The target, an Asp23/Gls24 family envelope stress response protein from Actinomycetes: MSERGTLTIEDRVIERIATRAVTELDGLGGTTRLFGDDQAAKVSARVTGETAALDVRLSVEYPLSVASTTESARRHLRQRVGELAGLTVSRVDITVTALRPRAAETRRVR

The starting design, a 65-residue minibinder: MEIERLDENRIAYRWTLKELKELPEPTDMFRELYKRYPGAELRILELPDGRLLVEIIVDLAFPNQ

Folding the sequences together gives this model.
């Protein structure tokens, strides 16, 4: 009964929503859209009242723009968490842990 | 750009996102830093006023061990 009137969302639920949202964007993690690896993306969430702060660790595929890619991620995360959890995202901090080159591949894009 | 030594092994390089957009190829710069310092972390922090701060922390202690 304690779950009915107060939205008690475990941090892990928000983290999984956010991790899934990151996989929906191209160029992040560089792997499948279905999260199956521990190092593809990690999201830590802190819920305070009706707000959430997100700390995201991800990789970006080189040579994509880090700025553009992370701005897209920030916007998408804010939207998806708001839609699915009803929380206002107050902050999204993104740590890029690696630039994942396709170094074994030819440079086809100029 | 601002540079701060965090301790004897770590240096932080910081830009606003506006400053980074003025660079011709900032992604190449990040790639070279990651190659030289595999443990580097690039952070894009959302400040309370909505500005974005880009911070790279490199660890000088781990190129050889």
């Amino acid at each position: 009964m304690s779950e009915r009137g107060t939205l008690t969302i475990e941090d892990r639920v928000i983290e999984r929503i956010a991790t899934r949202a990151v996989t929906e964007l191209d160029g992040l993690g560089g792997t499948t859209r279905l999260f199956g690896d521990d190092q593809a993306a990690k999201v830590s969430a802190r819920v305070t009242g009706e707000t959430a702060a997100l700390d995201v660790r991800l990789s970006v595929e080189y040579p994509l723009s880090v700025a553009s890619t992370t701005e897209s991620a920030r916007r998408h995360l804010r939207q998806r968490v708001g839609e699915l959890a009803g929380l206002t995202v107050s902050r999204v901090d993104i740590t890029v842990t690696a630039l994942r080159p396709r170094a074994a591949e030819t440079r086809r894009v100029r | 750009m601002e540079i701060e030594r965090l301790d004897e092994n770590r240096i932080a390089y910081r830009w606003t996102l506006k400053e980074l957009k003025e660079l011709p190829e900032p992604t190449d710069m990040f790639r070279e830093l990651y190659k030289r310092y595999p443990g580097a972390e690039l952070r894009i922090l959302e400040l309370p006023d909505g500005r974005l701060l880009v911070e790279i922390i490199v660890d000088l202690a781990f190129p050889n061990q």

The site combined an exposed target strand, from Arg91 through Val96 and on toward Leu99, with a helix carrying Val66, Thr70, Arg74 and Arg78, and the stretch around Tyr62. In the starting design, the binder's third strand paired with the target strand, binder Leu42 and Ile44 forming backbone hydrogen bonds with target Val96 and Ile94. Binder Glu46 made salt bridges to target Arg74 and Arg78, and the binder's second helix lay across target Tyr62, Val66 and Leu99.

All structures and effects on binding described here were computed, and none was measured in a laboratory. Substitutions always refer to the binder.

## Variant 1: Arg31Tyr/Tyr34Phe

What Arg31Tyr/Tyr34Phe produced was tighter predicted binding than the starting design. Both positions lay in the binder's second helix. Arg31 had rested against target Tyr62 alone, whereas the new tyrosine also reached target Leu99 and Pro101. Phe34 gave up the hydrogen bond that Tyr34 had made to the backbone of target Val96, but stayed against Thr97 and Leu99 and added Ala98.

Elsewhere, binder Leu17 drew away from target Ala67, and binder Thr27 lost its hydrogen bond to the backbone of target Leu64. Wider aromatic coverage of a largely nonpolar patch probably outweighed these losses, although neither substitution could be credited alone. The pair became the running best.

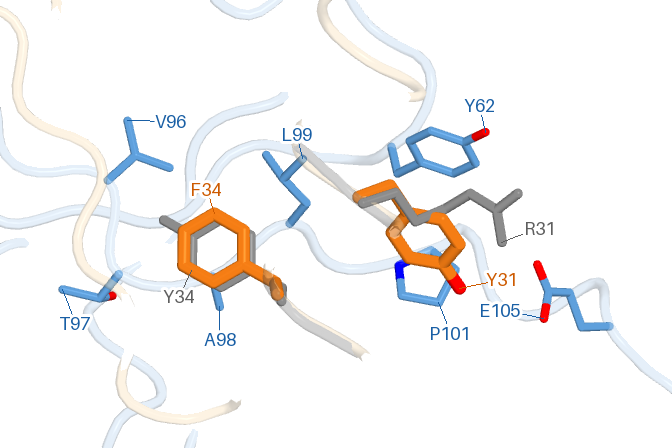
Arg31Tyr/Tyr34Phe is shown with old side chains in gray, new ones in orange and target residues, including Tyr62, Val96, Leu99 and Pro101, in blue. In every panel, a dashed line is a polar contact in that particular model; a bond that most other predictions lack is treated as absent in the text.

## Variant 2: Tyr31Met

Consider Tyr31Met, which tended to leave predicted binding alone. Methionine kept the contacts with target Tyr62 and Leu99 but did not reach Pro101. Binder Thr27 regained its bond to target Leu64, while binder Glu41 came off target Thr95. A flexible nonpolar side chain apparently covered this patch about as well as a ring did. The running best kept Tyr31.

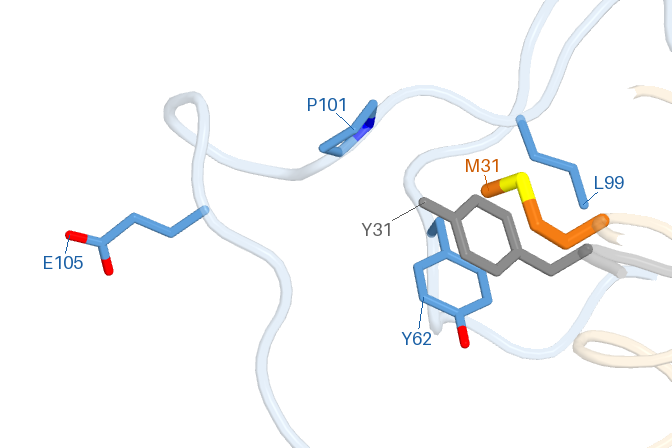
Tyr31Met is shown with target Tyr62, Leu99 and Pro101.

## Variant 3: Thr27Asp

Under Thr27Asp, the predicted affinity moved upward. In the running best, this second-helix threonine had lain against target Tyr62 and Pro63 and hydrogen-bonded to the backbone of target Val66. Aspartate kept that bond and settled against target Ser65 instead, while binder Asp28 stopped packing against target Tyr62.

Target Val66 sat at the start of a helix, where backbone amide groups lack their usual partners and a negative charge is generally favorable. A carboxylate may therefore have suited the spot better than a hydroxyl. Asp27 was carried forward.

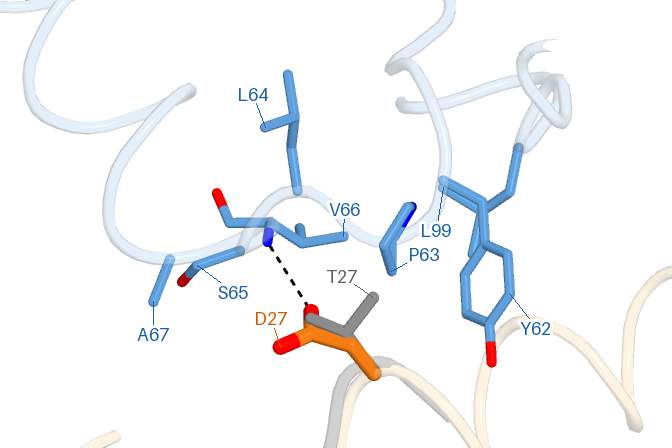
Thr27Asp is shown beside the target segment from Tyr62 to Ala67.

## Variant 4: Leu42Pro/Glu46Ser

Following Leu42Pro/Glu46Ser, the modelled complex was far less stable. The binder could not be placed reliably, so only the earlier contacts offered an explanation. Leu42, in the pairing strand, had nestled against target Val66 and Val96 and bonded to the Val96 backbone. Glu46, besides its salt bridges to target Arg74 and Arg78, had touched Arg91 and hydrogen-bonded to Val92 and Asp93.

Proline has no amide hydrogen and fits poorly into a paired strand, while serine is short and uncharged. Either could have done the damage, and this variant did not separate them. Neither was kept.

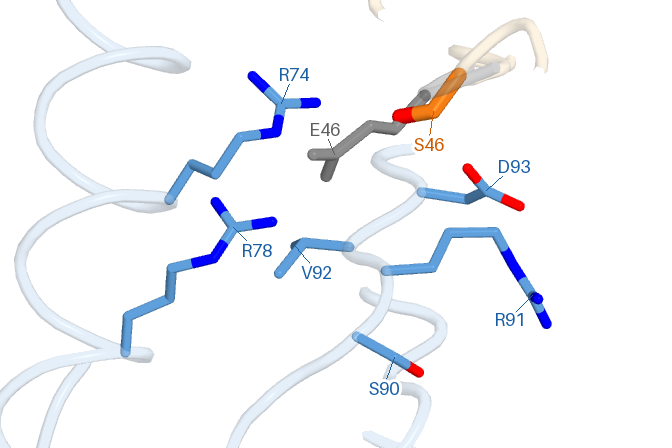
Glu46Ser is shown with the variant laid onto the earlier design's pose, near target Arg74, Arg78, Arg91, Val92 and Asp93.

## Variant 5: Leu17Val/Phe30Gln

What Leu17Val/Phe30Gln produced was weaker computed binding. Leu17, in the binder's first helix, had only grazed target Ala67, and valine made no lasting contact. Phe30, in the second helix, had pressed against target Val66, whereas glutamine merely brushed Val66 and Leu99. Replacing a ring with a polar amide beside a nonpolar residue seemed the likelier cause, though an effect of the valine could not be excluded. The running best stood.

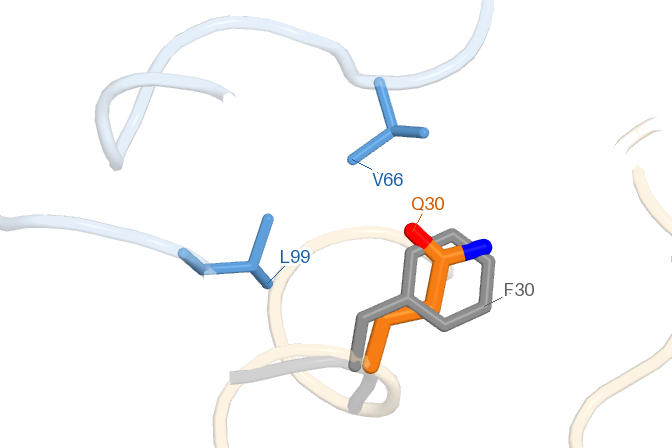
Phe30Gln is shown with target Val66 and Leu99.

## Variant 6: Gly39Arg

Consider Gly39Arg, which tended to improve predicted binding. The position lay in the loop between the binder's second helix and its pairing strand, and neither residue held a consistent contact with the target. The contacts thus did not explain the gain. Replacing glycine may have restricted the loop's motion, but that was conjecture. Arg39 joined the running best.

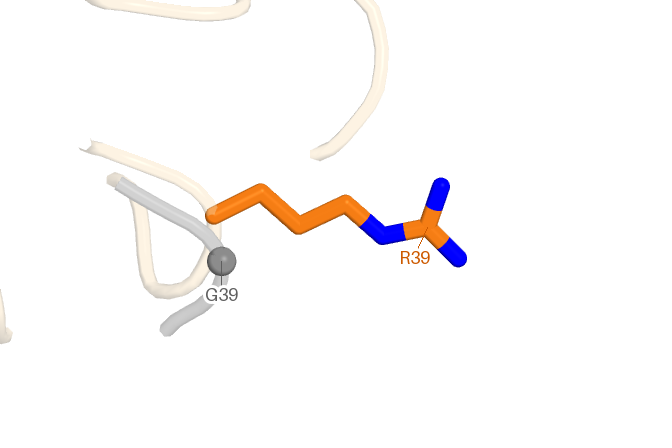
Gly39Arg is shown, with no target residue near enough to draw.

## Variant 7: Pro63Glu

Under Pro63Glu, the expected affinity hardly moved. This loop position near the binder's C-terminus stayed out of the interface with either side chain. At a distance, binder Glu41 gained a salt bridge to target Arg57 and a contact with target Thr95, without evident benefit. The binder kept its proline.

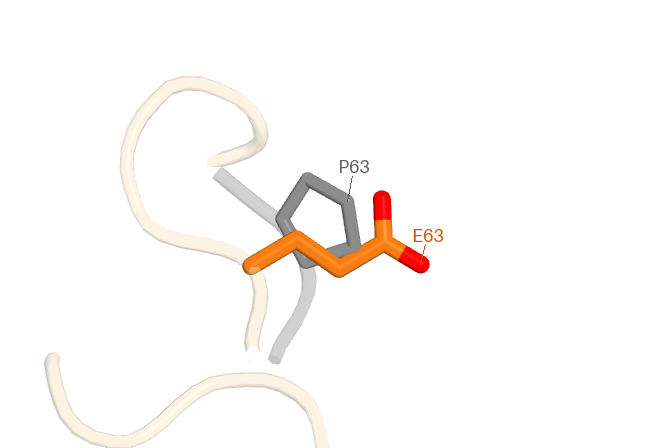
Pro63Glu is shown in the binder, with the target too distant to appear.

## Variant 8: Leu42Trp

Following Leu42Trp, the complex was predicted to be far less stable. Tryptophan retained leucine's contacts with target Val66 and Val96, along with the backbone bond to Val96. The only contact lost was between binder Phe34 and target Thr97, which seemed too little to explain so large a drop. The bulky indole may have fitted poorly between the valines and disturbed the neighboring binder helix. Leu42 stayed.

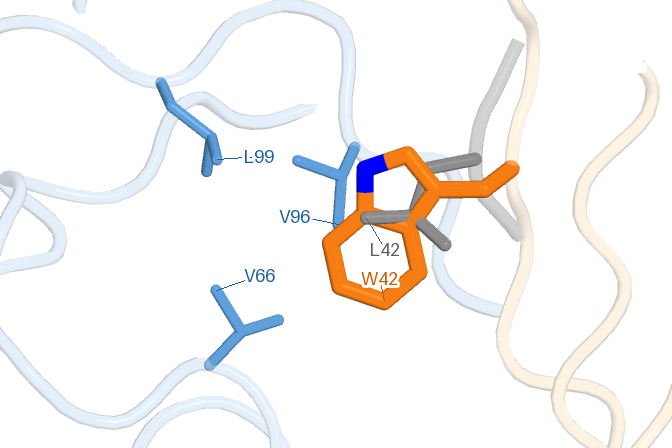
Leu42Trp is shown with target Val66, Val96 and Leu99.

## Variant 9: Leu42Lys

What Leu42Lys produced was much weaker predicted binding. No dependable arrangement of the complex emerged. Lysine can form the same backbone bonds as leucine, so its side chain was the probable obstacle: it would have brought a charge to the nonpolar spot that leucine had occupied against target Val66 and Val96. The running best was unchanged.

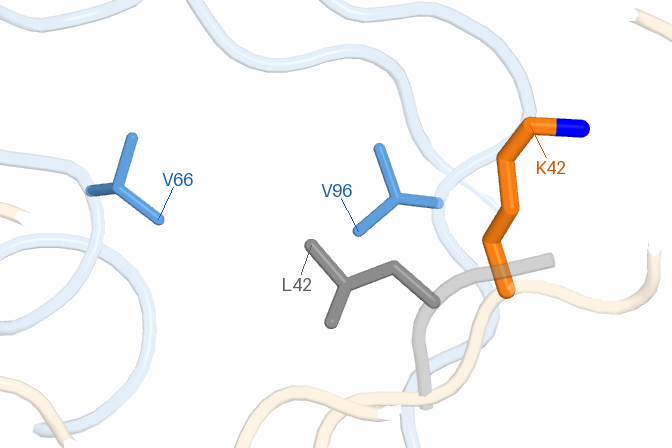
Leu42Lys is shown with target Val66 and Val96.

## Variant 10: Phe30Tyr

Consider Phe30Tyr, which left modelled binding about where it was. Tyrosine lay against target Val66 as phenylalanine had. Binder Glu41 picked up target Arg57 and Thr95, while binder Lys21 lost a salt bridge to target Glu71 and binder Leu52 left target Arg74. Together with the earlier glutamine variant, this suggested that the ring was the useful feature at position 30 and that an added hydroxyl was tolerated. Phe30 was retained.

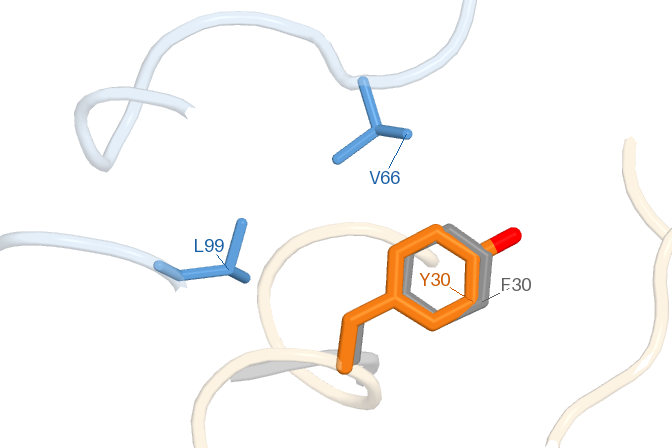
Phe30Tyr is shown with target Val66 and Leu99.

## Variant 11: Lys21Asn

Under Lys21Asn, the computed affinity stayed about level. The lysine, in the binder's first helix, had touched target Ala67 and formed a salt bridge with target Glu71, and asparagine kept neither interaction. Salt bridges at the rim of an interface often contribute little because water competes for both charges, which may have applied here. The running best kept Lys21.

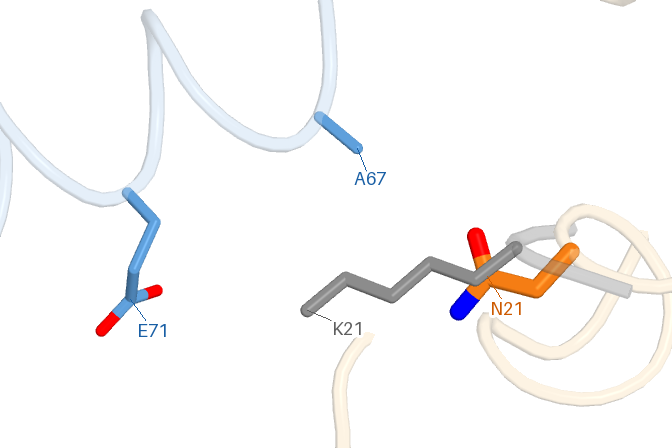
Lys21Asn is shown with target Ala67 and Glu71.

## Variant 12: Leu33Tyr

Following Leu33Tyr, the modelled complex was more stable. Neither residue at this second-helix position engaged the target steadily, but contacts shifted elsewhere. Binder Phe34 now reached target Val96, binder Glu41 met target Arg57 and Thr95, and the salt bridge from binder Lys21 to target Glu71 disappeared.

The same Glu41 contacts had appeared in variants 7 and 10 without a gain, so better seating of Phe34 was the more plausible explanation, though an indirect one. Tyr33 was carried forward.

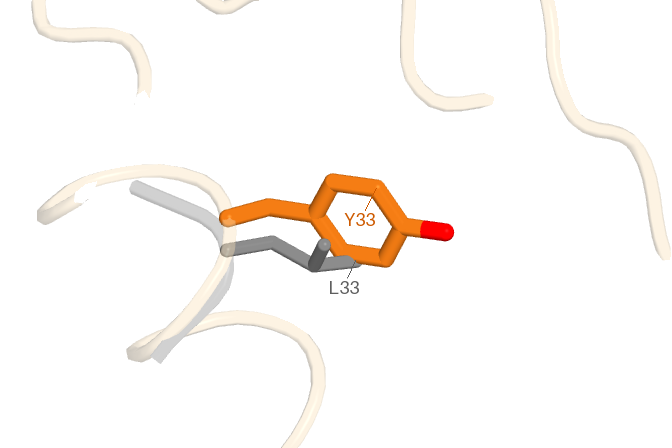
Leu33Tyr is shown, with no target residue within drawing distance.

## Variant 13: Leu42Phe

What Leu42Phe produced was far weaker binding in the prediction. The backbone bond to target Val96 survived, but the side-chain packing against target Val66 and Val96 did not, and a new contact between binder Ile44 and target Thr70 failed to compensate. As with tryptophan, being hydrophobic was apparently insufficient, and the space seemed to call for leucine's smaller, branched shape. Leu42 remained in the running best.

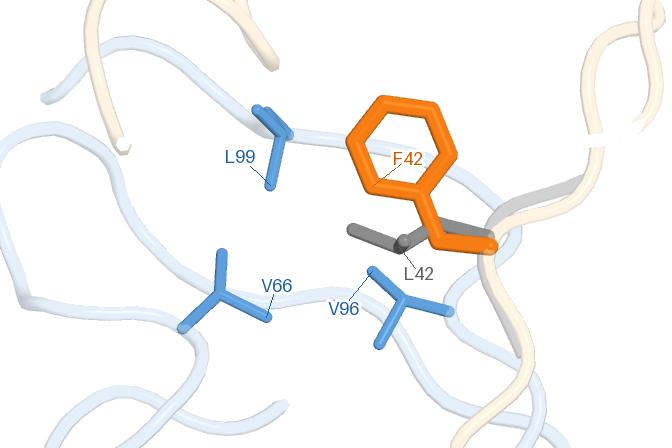
Leu42Phe is shown with target Val66, Val96 and Leu99.

## Variant 14: Asp27Ile/Ala40Leu

Consider Asp27Ile/Ala40Leu, which sharply worsened predicted binding. Isoleucine leaned on target Tyr62 and Leu99, giving up aspartate's contact with Ser65 and its hydrogen bond to the Val66 backbone. In the binder's loop, Ala40 had skimmed target Val96 and Thr97, while leucine found no steady partner.

Binder Leu17 and Lys21 regained target Ala67 and Glu71, respectively, and binder Glu41 lost target Thr95. Removing the hydrogen bond acceptor from the start of the target helix was a likely cost, but the share due to Leu40 was unknown. Both substitutions were dropped.

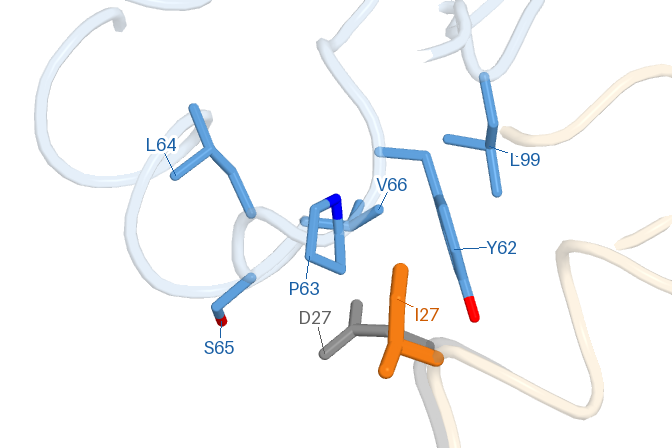
Asp27Ile is shown with target Tyr62, Ser65, Val66 and Leu99.

## Variant 15: Asp27Ile/Tyr31Ile

Under Asp27Ile/Tyr31Ile, the predicted affinity moved steeply downward. Each isoleucine touched only target Tyr62. Binder position 27 again lost target Ser65 and Val66, position 31 lost target Leu99 and Pro101, and binder Phe34 slipped off target Val96.

A second large decline involving Ile27 strengthened the suspicion against it, although it was never tried alone. Isoleucine at position 31 also had less reach than either tyrosine or methionine, which could have added to the loss. The running best was kept.

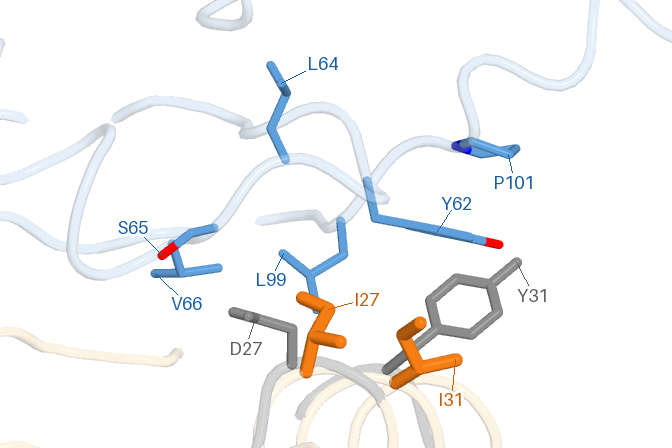
Asp27Ile/Tyr31Ile is shown with target Tyr62, Ser65, Val66, Leu99 and Pro101.

## Variant 16: Asp28Met

Following Asp28Met, the computed complex was about equally stable. This second-helix aspartate had hydrogen-bonded to target Tyr62, whereas methionine made only glancing contact with it. The bond appeared dispensable, perhaps because water could satisfy the tyrosine equally well. Asp28 stayed in place.

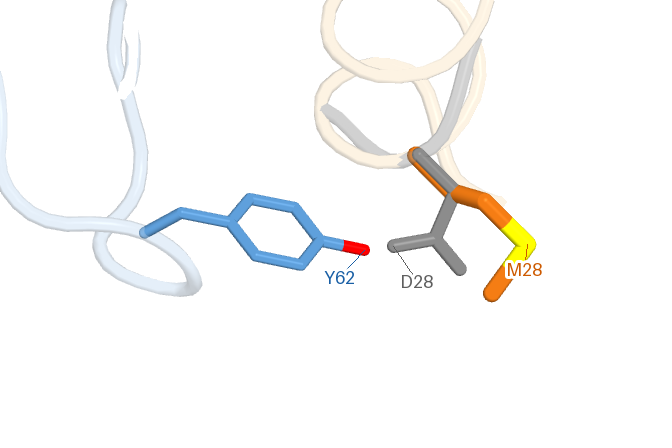
Asp28Met is shown with target Tyr62.

## Variant 17: Phe34Pro

What Phe34Pro produced was much weaker modelled binding. Phenylalanine had covered target Val96, Thr97, Ala98 and Leu99, and proline scarcely reached even Leu99. Binder Asp28 lost its bond to target Tyr62, and binder Glu41 lost target Arg57 and Thr95.

New hydrogen bonds from binder Asp27 to target Ser65 and from binder Tyr31 to the backbone of target Leu64 did not make up the difference, nor did binder Leu17 meeting target Glu71. Besides removing the ring, proline probably distorted the binder's second helix. It was not adopted.

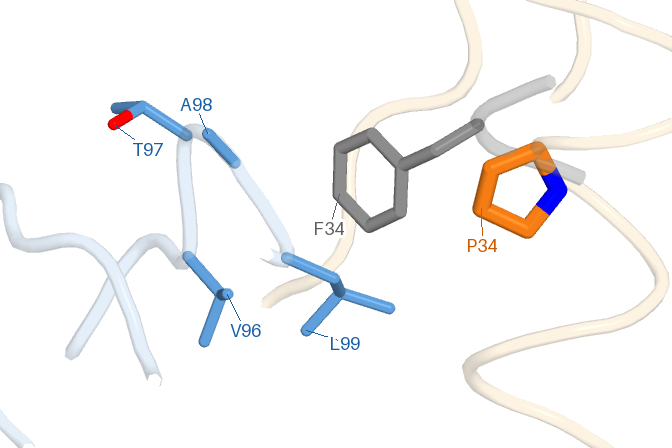
Phe34Pro is shown with target Val96, Thr97, Ala98 and Leu99.

## The overall best design

Variant 12 was the overall best, carrying Thr27Asp/Arg31Tyr/Leu33Tyr/Tyr34Phe/Gly39Arg. It was predicted to bind far better than the starting design, and its interface was modelled with confidence.

Its sequence: MEIERLDENRIAYRWTLKELKELPEPDDMFYEYFKRYPRAELRILELPDGRLLVEIIVDLAFPNQ

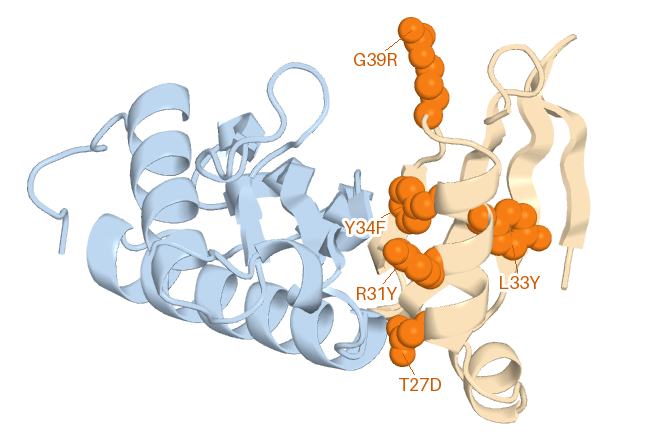
The whole final complex is shown with the target in pale blue, the binder in pale orange and the side chains that differ from the start as orange spheres.

## What the target wanted from a binder

The predictions favored a binder strand paired with target Ile94 and Val96, with leucine at binder position 42 fitted against target Val66 and Val96. They also favored keeping binder Glu46 opposite target Arg74 and Arg78, although its contribution was never isolated.

Along the binder's second helix, they favored aspartate at position 27 for the backbone of target Val66, and an aromatic ring at 30 for that valine's side chain. Tyrosine or methionine at binder position 31 spanned target Tyr62 and Leu99, and phenylalanine at 34 covered target Val96 through Leu99. Binder Tyr33 and Arg39 helped without steady target contact, so positions just outside the interface also deserved attention. The polar contacts of binder Lys21 and Asp28 could be given up at little predicted cost.

The predictions argued against aromatic residues or lysine at binder position 42, and against proline at 34. They also disfavored the variants containing proline at 42, serine at 46, isoleucine at 27 or 31, or glutamine at 30, with the caveat that each of these came with a second substitution.